Student: The target is the archaeal small ribosomal subunit protein eS24: MSVEKTEEKKEEKHTEEKKLRYEIVEEKRNEFFDRLEVKFIIHHELQPTPTREEVRKYFEALYNKPEGTVYVVKILSETGKGASHGLVHIYNSKDSADKYEAKHIILRNFPELKEGEQTG

The starting binder is a nanobody of 126 residues: QVQLQESGGGLVQAGGSLRLSCAASGSLSSYALTGWYRQAPGKEREFVAGIDSVGNTNYADSVKGRFTISRDNAKNTVYLQMNSLKPEDTAVYYCAVPGRTLYIYTLEEVEKSFYWGQGTQVTVSS

The two are predicted to dock like this:
Amino acid sequence: MSVEKTEEKKEEKHTEEKKLRYEIVEEKRNEFFDRLEVKFIIHHELQPTPTREEVRKYFEALYNKPEGTVYVVKILSETGKGASHGLVHIYNSKDSADKYEAKHIILRNFPELKEGEQTG
Amino acid sequence: QVQLQESGGGLVQAGGSLRLSCAASGSLSSYALTGWYRQAPGKEREFVAGIDSVGNTNYADSVKGRFTISRDNAKNTVYLQMNSLKPEDTAVYYCAVPGRTLYIYTLEEVEKSFYWGQGTQVTVSS
Repeated sequence: MSVEKTEEKKEEKHTEEKKLRYEIVEEKRNEFFDRLEVKFIIHHELQPTPTREEVRKYFEALYNKPEGTVYVVKILSETGKGASHGLVHIYNSKDSADKYEAKHIILRNFPELKEGEQTG
Repeated sequence: QVQLQESGGGLVQAGGSLRLSCAASGSLSSYALTGWYRQAPGKEREFVAGIDSVGNTNYADSVKGRFTISRDNAKNTVYLQMNSLKPEDTAVYYCAVPGRTLYIYTLEEVEKSFYWGQGTQVTVSS
């Protein structure tokens, strides 16, 4: 399958399932925080922007990373329909994520931590 | 689009070593991940090792300390050095990269949108 043909085939219409297309734009290693910083585009057409949990699960599967190492920093809808630009942090370990990730980013990704641990 | 060609498989005794190569028709550093996967008879394909676009590596627990993934960007080639081989390492080994545009219907389907090589057989005799 040629490069051009593969992209065309992957755009086949799917009528009853979620059609999310991720495009990895850039990967950058941040040695100070022990993480990979990945810029991406989500093509979701007329579907709603995916949740932070859905995006985390995608990158966990793509990079074979365990839960707690991937954090969605932002997802910004672009003017026009069907695309959002995002940034995710992928840590080498959960310990590095706990040490280096900003609290507001952690709580945006895992809002249950706000309710379960901080109030109890 | 990249085309991937694995080589270096063969028959080896337990405790031995093999080095697999995955040659690509394009720049491997432009893909988010280049990974090695394997499929033993009667089992599902499983992740073995991966190297990302900036050189970070990741390994399945079953191969940590025995296998090493590396990349030579000048040759557009990824290697899997397999040491201390065991009979349970017997499988067809595939290299794969995610496509730049991926369809996701479920999380289990992420690997279905990868570009895959044809595979190379590794057989480890006891």

How does it sit on the target?

Tutor: It has no reliable predicted pose, so its contacts are unknown. All structures and binding outcomes here are computed rather than measured. Numbering runs sequentially along each chain, without an antibody scheme. Each trial changes the binder and is compared with the baseline, the best design so far.

Student: Do Val54Asn in CDR2 and Arg100Tyr in CDR3 make a tighter or a looser binder?

Tutor: Looser, by prediction. Neither version settles into a pose that could explain it.

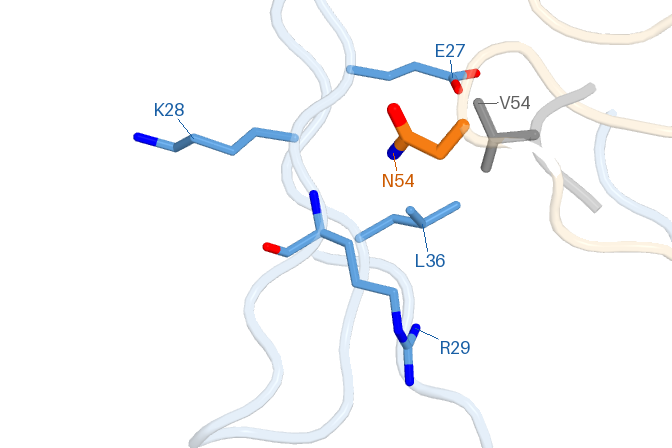
Val54Asn, with the old side chain gray, the new one orange, and target Glu27, Arg29 and Leu36 blue. In every panel, a dashed line is a polar contact in that particular model; the text counts only contacts that most of the models share.

Student: Is Arg100Tyr alone a gain-of-affinity change?

Tutor: No, predicted affinity falls. Trading this positive charge for a ring is unfavorable by itself, though the structural cause is unknown.

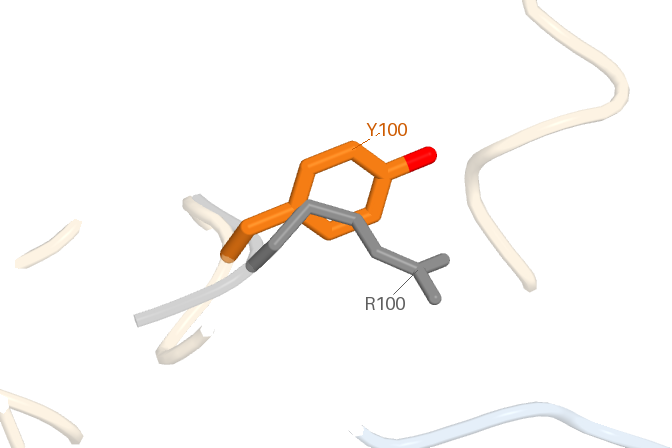
Arg100Tyr, with the old binder laid onto the new pose and no target residue close enough to draw.

Student: True or false: Ser53Asn in CDR2, with Leu107Gln and Tyr115Met in CDR3, would favor binding.

Tutor: False; they are expected to disfavor it. The placement stays uncertain, and no single change can be blamed.

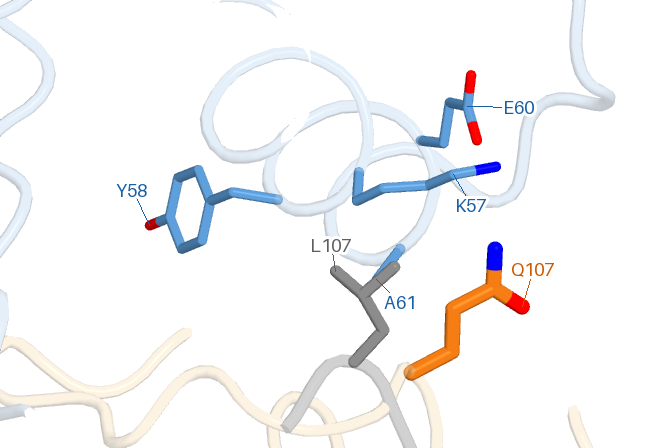
Leu107Gln with target Lys57, Tyr58, Glu60 and Ala61.

Student: Can you tell me whether Ser53His damages the interface?

Tutor: Yes, modelled binding suffers. Histidine is bulkier than serine, but there are no dependable contacts to interpret.

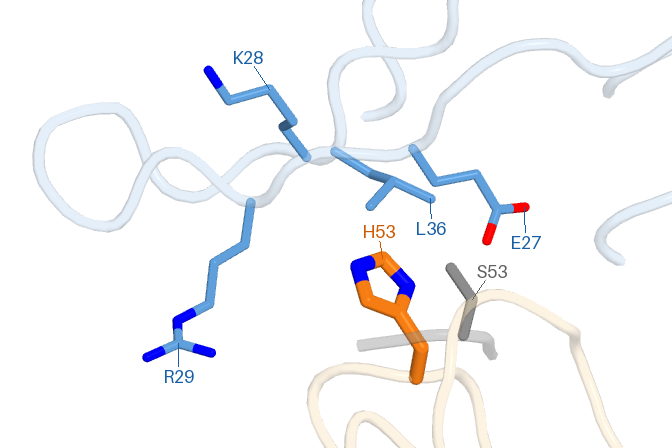
Ser53His with target Glu27, Lys28, Arg29 and Leu36.

Student: How would you describe the impact of Ser53Asn with Arg100Lys?

Tutor: Negative, in the prediction, although position 53 stays polar and position 100 stays positive. The pose remains unresolved.

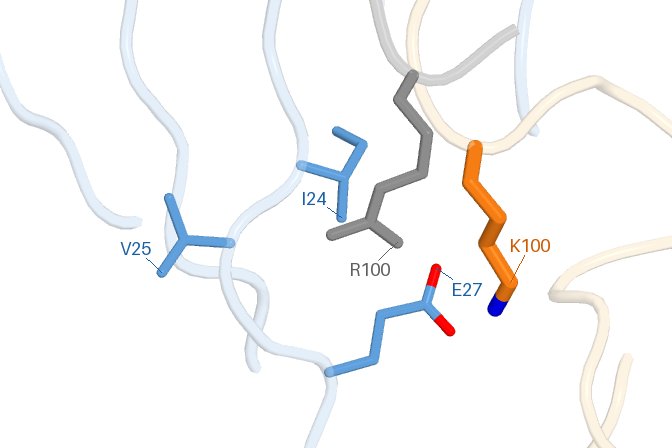
Arg100Lys with target Ile24, Val25 and Glu27.

Student: Is binding tighter or looser with Pro98Trp and Phe114Glu, near either end of CDR3?

Tutor: Looser, as computed. One adds bulk and the other replaces a ring with a charge, but without a settled pose I cannot say which matters.

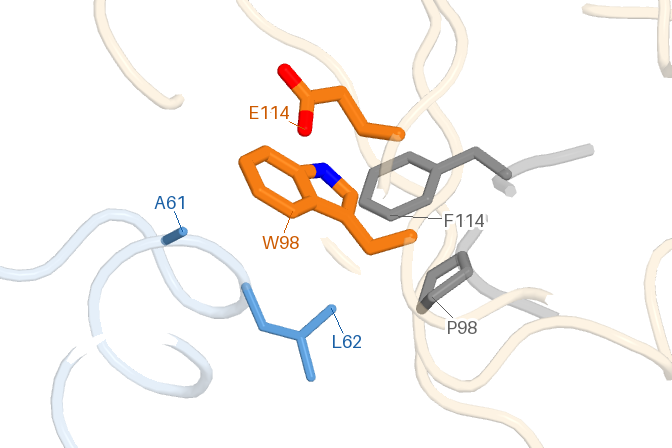
Pro98Trp and Phe114Glu with target Ala61 and Leu62.

Student: Do Tyr103Ser and Tyr105Thr in CDR3 gain affinity?

Tutor: No, predicted affinity is about the same without these two rings. The pose is still uncertain, and the starting design remains the baseline.

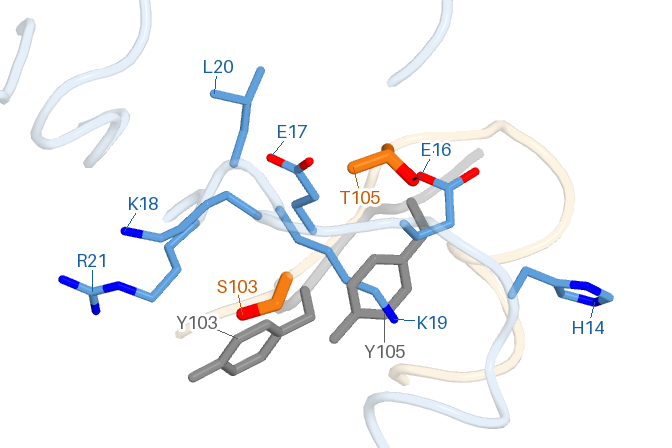
Tyr103Ser and Tyr105Thr with target residues including Lys18, Lys19, Leu20 and Arg21.

Student: True or false: Ala32Ile in CDR1 with Leu107Tyr in CDR3 would favor binding.

Tutor: True, and the predicted gain is large. A defined pose appears, with binder Ile32 resting against target Ile24, Glu27 and Tyr63, and binder Tyr107 against Lys57 on a target helix. Isoleucine plausibly fills space between strand and helix that alanine cannot, while the ring may lie along lysine's hydrocarbon stem. Their contributions are not separated, and both enter the baseline.

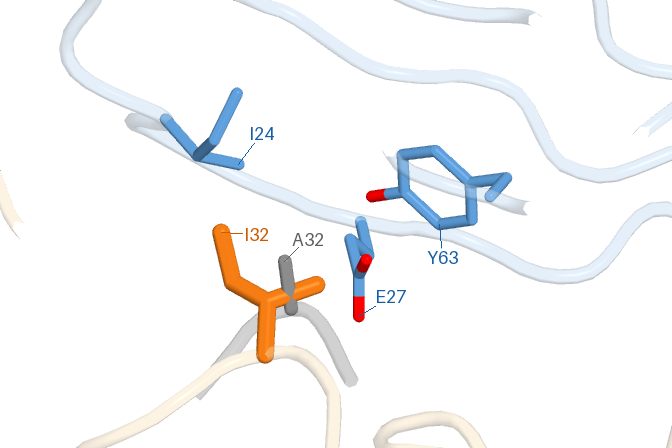
Ala32Ile with target Ile24, Glu27 and Tyr63.

Student: Binder Ser53 now hydrogen-bonds to target Glu27. Does Ser53His damage this interface?

Tutor: Yes, binding is expected to suffer, and the pose becomes uncertain again. The ring probably cannot fit where the small hydroxyl makes its bond.

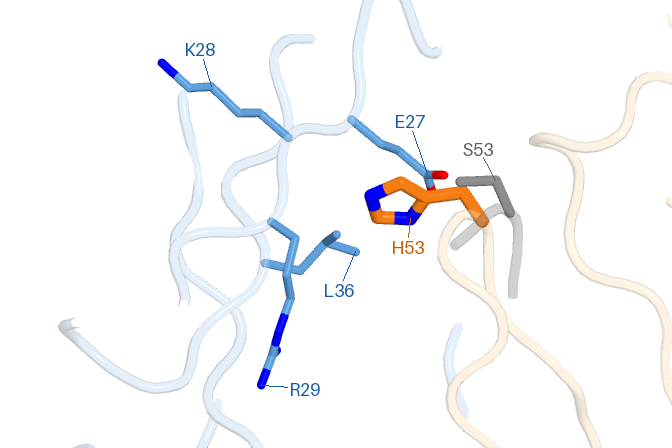
Ser53His laid onto the earlier design's pose, with target Glu27, Arg29 and Leu36.

Student: Thr106 in CDR3 makes no lasting target contact. What is the impact of Thr106Ser?

Tutor: Negligible, by prediction, so threonine stays. Serine makes no lasting contact either. Elsewhere, binder Ser53 gains a backbone hydrogen bond to target Glu27, and binder Asn58 bonds to the backbone of target Tyr63. However, binder Asp52 comes close to the like charge of that glutamate, which may offset those bonds.

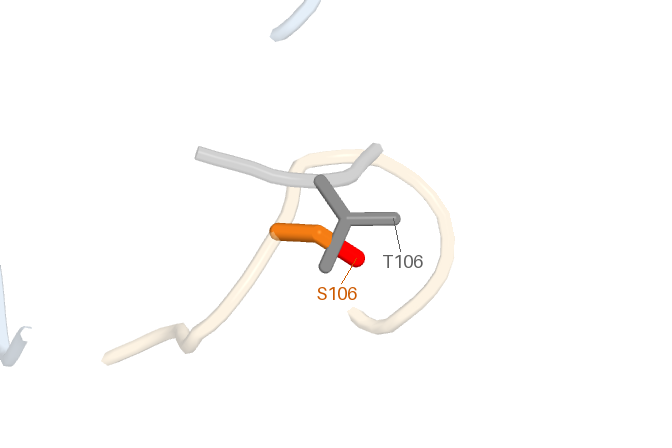
Thr106Ser, with no target residue close enough to draw.

Student: In the baseline, Asp52 of CDR2 only grazes target Leu36. Is Asp52Thr tighter or looser?

Tutor: Tighter, as modelled, and it joins the baseline. Thr52 hydrogen-bonds to target Glu27 and nestles against it and target Tyr63. Binder Val54 gains contact with target Glu27, binder Asn56 with target Leu36, and binder Asn58 bonds to the backbone of target Tyr63. A neutral hydroxyl likely suits the neighboring glutamate better than a second negative charge does.

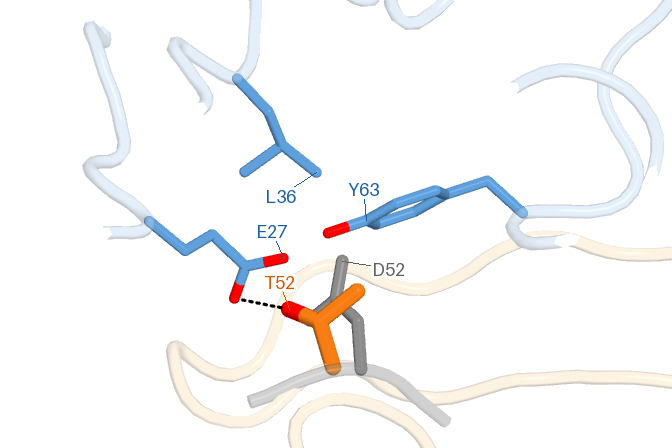
Asp52Thr with target Glu27, Leu36 and Tyr63.

Student: In CDR1, Ile32 touches target Ile24 and Glu27, and Leu33 touches target Leu62 and Tyr63. Do Ile32Arg and Leu33Met gain affinity?

Tutor: No, predicted affinity drops sharply. Arg32 keeps target Ile24 and bonds to the backbone of target Val25, but leaves Glu27. Met33 keeps only target Tyr63. The pose shifts, and binder Thr52 loses its hydrogen bond. Long, flexible side chains may fit this patch less well than branched hydrophobic ones, though either change could be responsible.

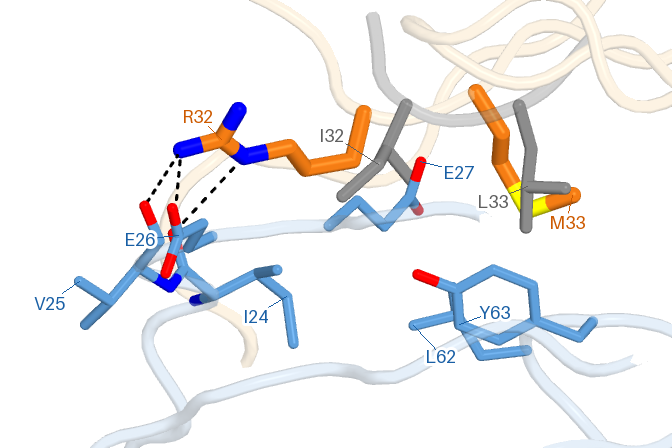
Ile32Arg and Leu33Met with target Ile24, Val25, Glu27, Leu62 and Tyr63.

Student: Binder Thr52 engages target Glu27 and Tyr63, while Ile104 in CDR3 lies against target Tyr22. True or false: Thr52His with Ile104Phe would favor binding.

Tutor: False; computed binding is far worse, with no dependable pose. Either ring might crowd a site that accommodates a smaller, branched residue.

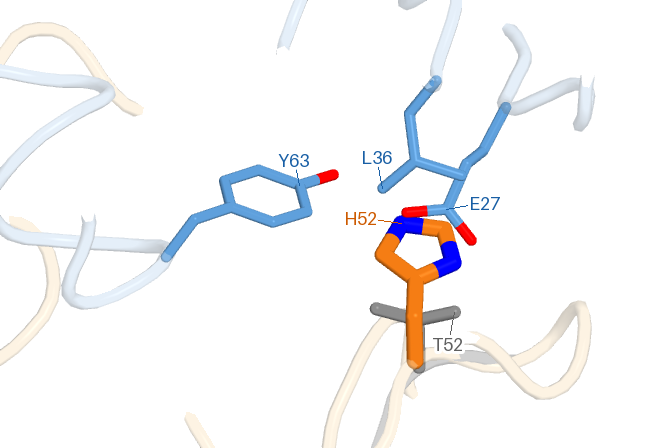
Thr52His laid onto the earlier design's pose, with target Glu27, Leu36 and Tyr63.

Student: Binder Ser53 bonds to target Glu27, and binder Val54 rests against the same residue. Do Ser53Asn and Val54Tyr damage the interface?

Tutor: Yes, predicted binding suffers. Tyr54 still touches the glutamate, but Asn53 has no lasting partner, and the pose shifts. Binder Asn56 now bonds to target Glu27 and binder Tyr103 reaches target Glu17, while binder Ile32 and Leu33 lose target Glu27 and Tyr63, respectively. The new contacts probably do not repay the lost serine bond and CDR1 packing.

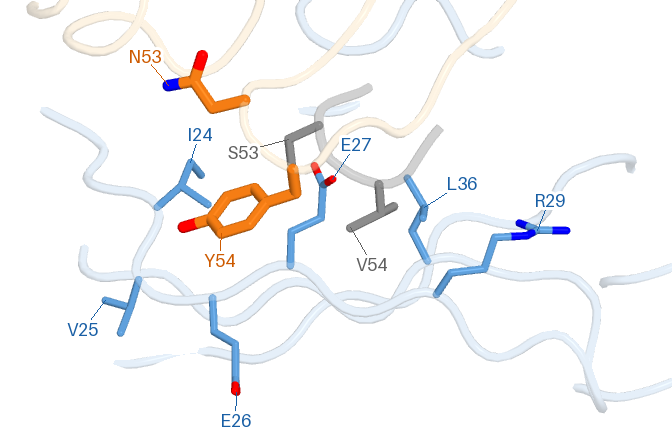
Val54Tyr and Ser53Asn with target Ile24, Glu27, Arg29 and Leu36.

Student: How would you describe the impact of Ser53Lys with Val110Tyr? The serine bonds to target Glu27, and the CDR3 valine sits against target Tyr58, Ala61 and Leu62.

Tutor: Strongly negative, as computed, and the placement becomes unclear. Lysine might seem a natural partner for glutamate, but opposite charges help only if the geometry allows. Both replacements are larger, so crowding is a plausible cause.

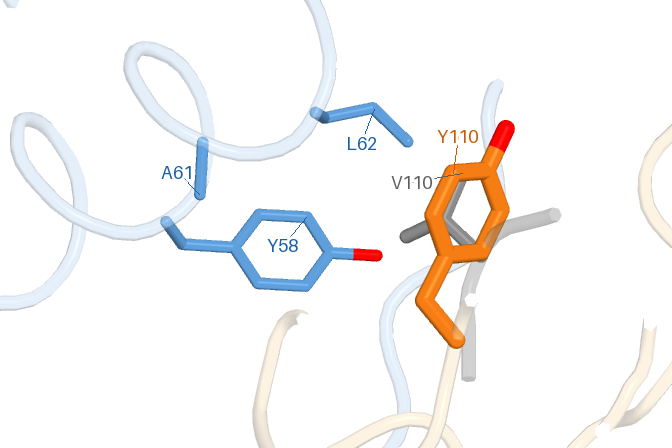
Val110Tyr with target Tyr58, Ala61 and Leu62.

Student: Thr34 in CDR1 has no lasting target contact, and Tyr103 in CDR3 just brushes target Leu20. Is binding tighter or looser with Thr34Met and Tyr103Glu?

Tutor: Tighter, by prediction, and both are carried forward. Glu103 lies against target Lys19 and Arg21, whose positive charges likely suit it. Binder Leu102 gains a backbone-to-backbone hydrogen bond with target Tyr22, and binder Tyr105 meets target Lys19. In exchange, binder Thr52 lets go of target Glu27, and binder Asn56 of target Leu36. Met34 finds no lasting partner, though an indirect contribution is possible.

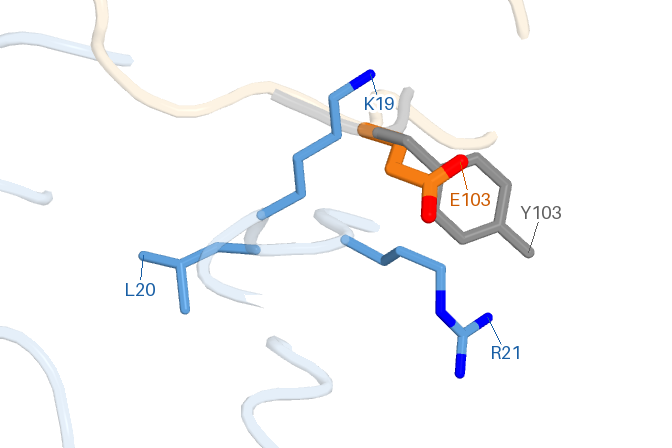
Tyr103Glu with target Lys19, Leu20 and Arg21.

Student: Binder Thr52 now rests on target Tyr63, while binder Ile104 pairs backbones with target Leu20 and touches target Tyr58. Do Thr52Tyr and Ile104Leu gain affinity?

Tutor: No, modelled affinity falls steeply. Tyr52 touches target Leu36 and Tyr63 and bonds to the latter's backbone. Leu104 keeps the old contacts and adds target Tyr22, and binder Tyr105 reaches target Glu17. These contacts do not explain the drop. A ring at 52 may strain the fit, as the histidine trial also suggests, but position 104 changes in both trials.

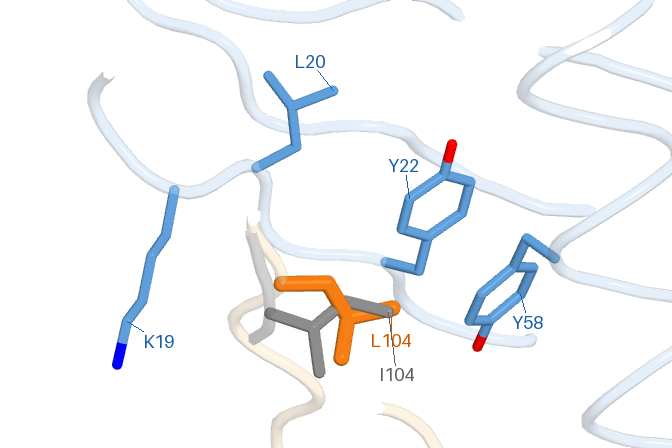
Ile104Leu with target Lys19, Leu20, Tyr22 and Tyr58.

Student: In CDR3, Pro98 touches target Leu62, Tyr105 touches target Lys18 and Lys19, and Glu111 has no lasting partner. True or false: Pro98Ala, Tyr105Lys and Glu111Lys together would favor binding.

Tutor: True, in the prediction, and all three join the baseline. Ala98 only grazes target Leu62, and Lys105 keeps just target Lys19, but Lys111 hydrogen-bonds to target Asn64 and the backbone of target Ala61. Binder Thr52 also regains target Glu27, and binder Asn56 regains target Leu36. Lysine plausibly suits the exposed carbonyls at the end of the helix, although no change is tested alone.

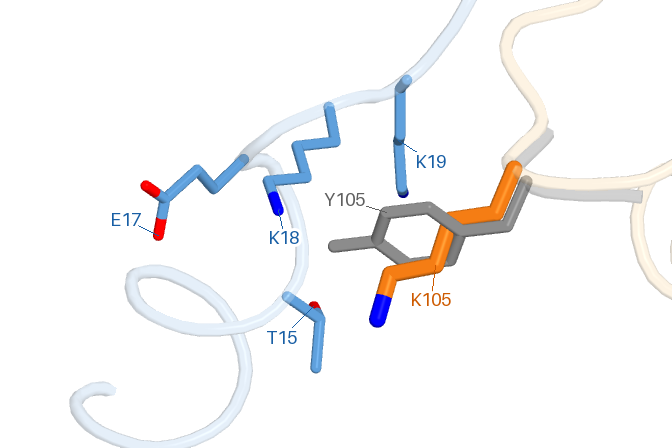
Tyr105Lys with target Thr15, Glu17, Lys18 and Lys19.

Student: Which design is best overall?

Tutor: The one carrying Ala32Ile, Thr34Met, Asp52Thr, Pro98Ala, Tyr103Glu, Tyr105Lys, Leu107Tyr and Glu111Lys. Its predicted binding is far better than the starting design's, with a well-defined interface. Its sequence is: QVQLQESGGGLVQAGGSLRLSCAASGSLSSYILMGWYRQAPGKEREFVAGITSVGNTNYADSVKGRFTISRDNAKNTVYLQMNSLKPEDTAVYYCAVAGRTLEIKTYEEVKKSFYWGQGTQVTVSS

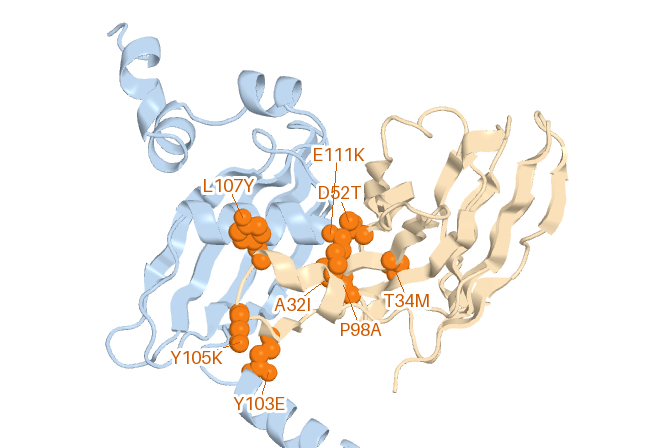
The whole final complex, with the target pale blue, the binder pale orange, and side chains that differ from the start as orange spheres.

Student: What does this target want from a binder?

Tutor: The predictions favor a binder that grips both the target's strand and the adjoining helix. Around target Ile24, Glu27, Leu62 and Tyr63, they favor branched hydrophobic side chains at binder positions 32 and 33, and small hydroxyl-bearing ones at 52 and 53 to bond to the glutamate.

Along the strand, the backbones of binder Arg100, Leu102 and Ile104 pair with those of target Ile24, Tyr22 and Leu20. An acidic residue at binder 103 appears to suit target Lys19 and Arg21. On the helix, the favored design places a ring at 107, a compact hydrophobic residue at 110 and a long hydrogen-bond donor at 111.

The predictions disfavor a negative charge at 52, histidine at 53 and tyrosine at 100. Trials with combined changes also argue, less directly, against other replacements of Ser53, long flexible side chains at 32 and 33, and rings at 52 or 110.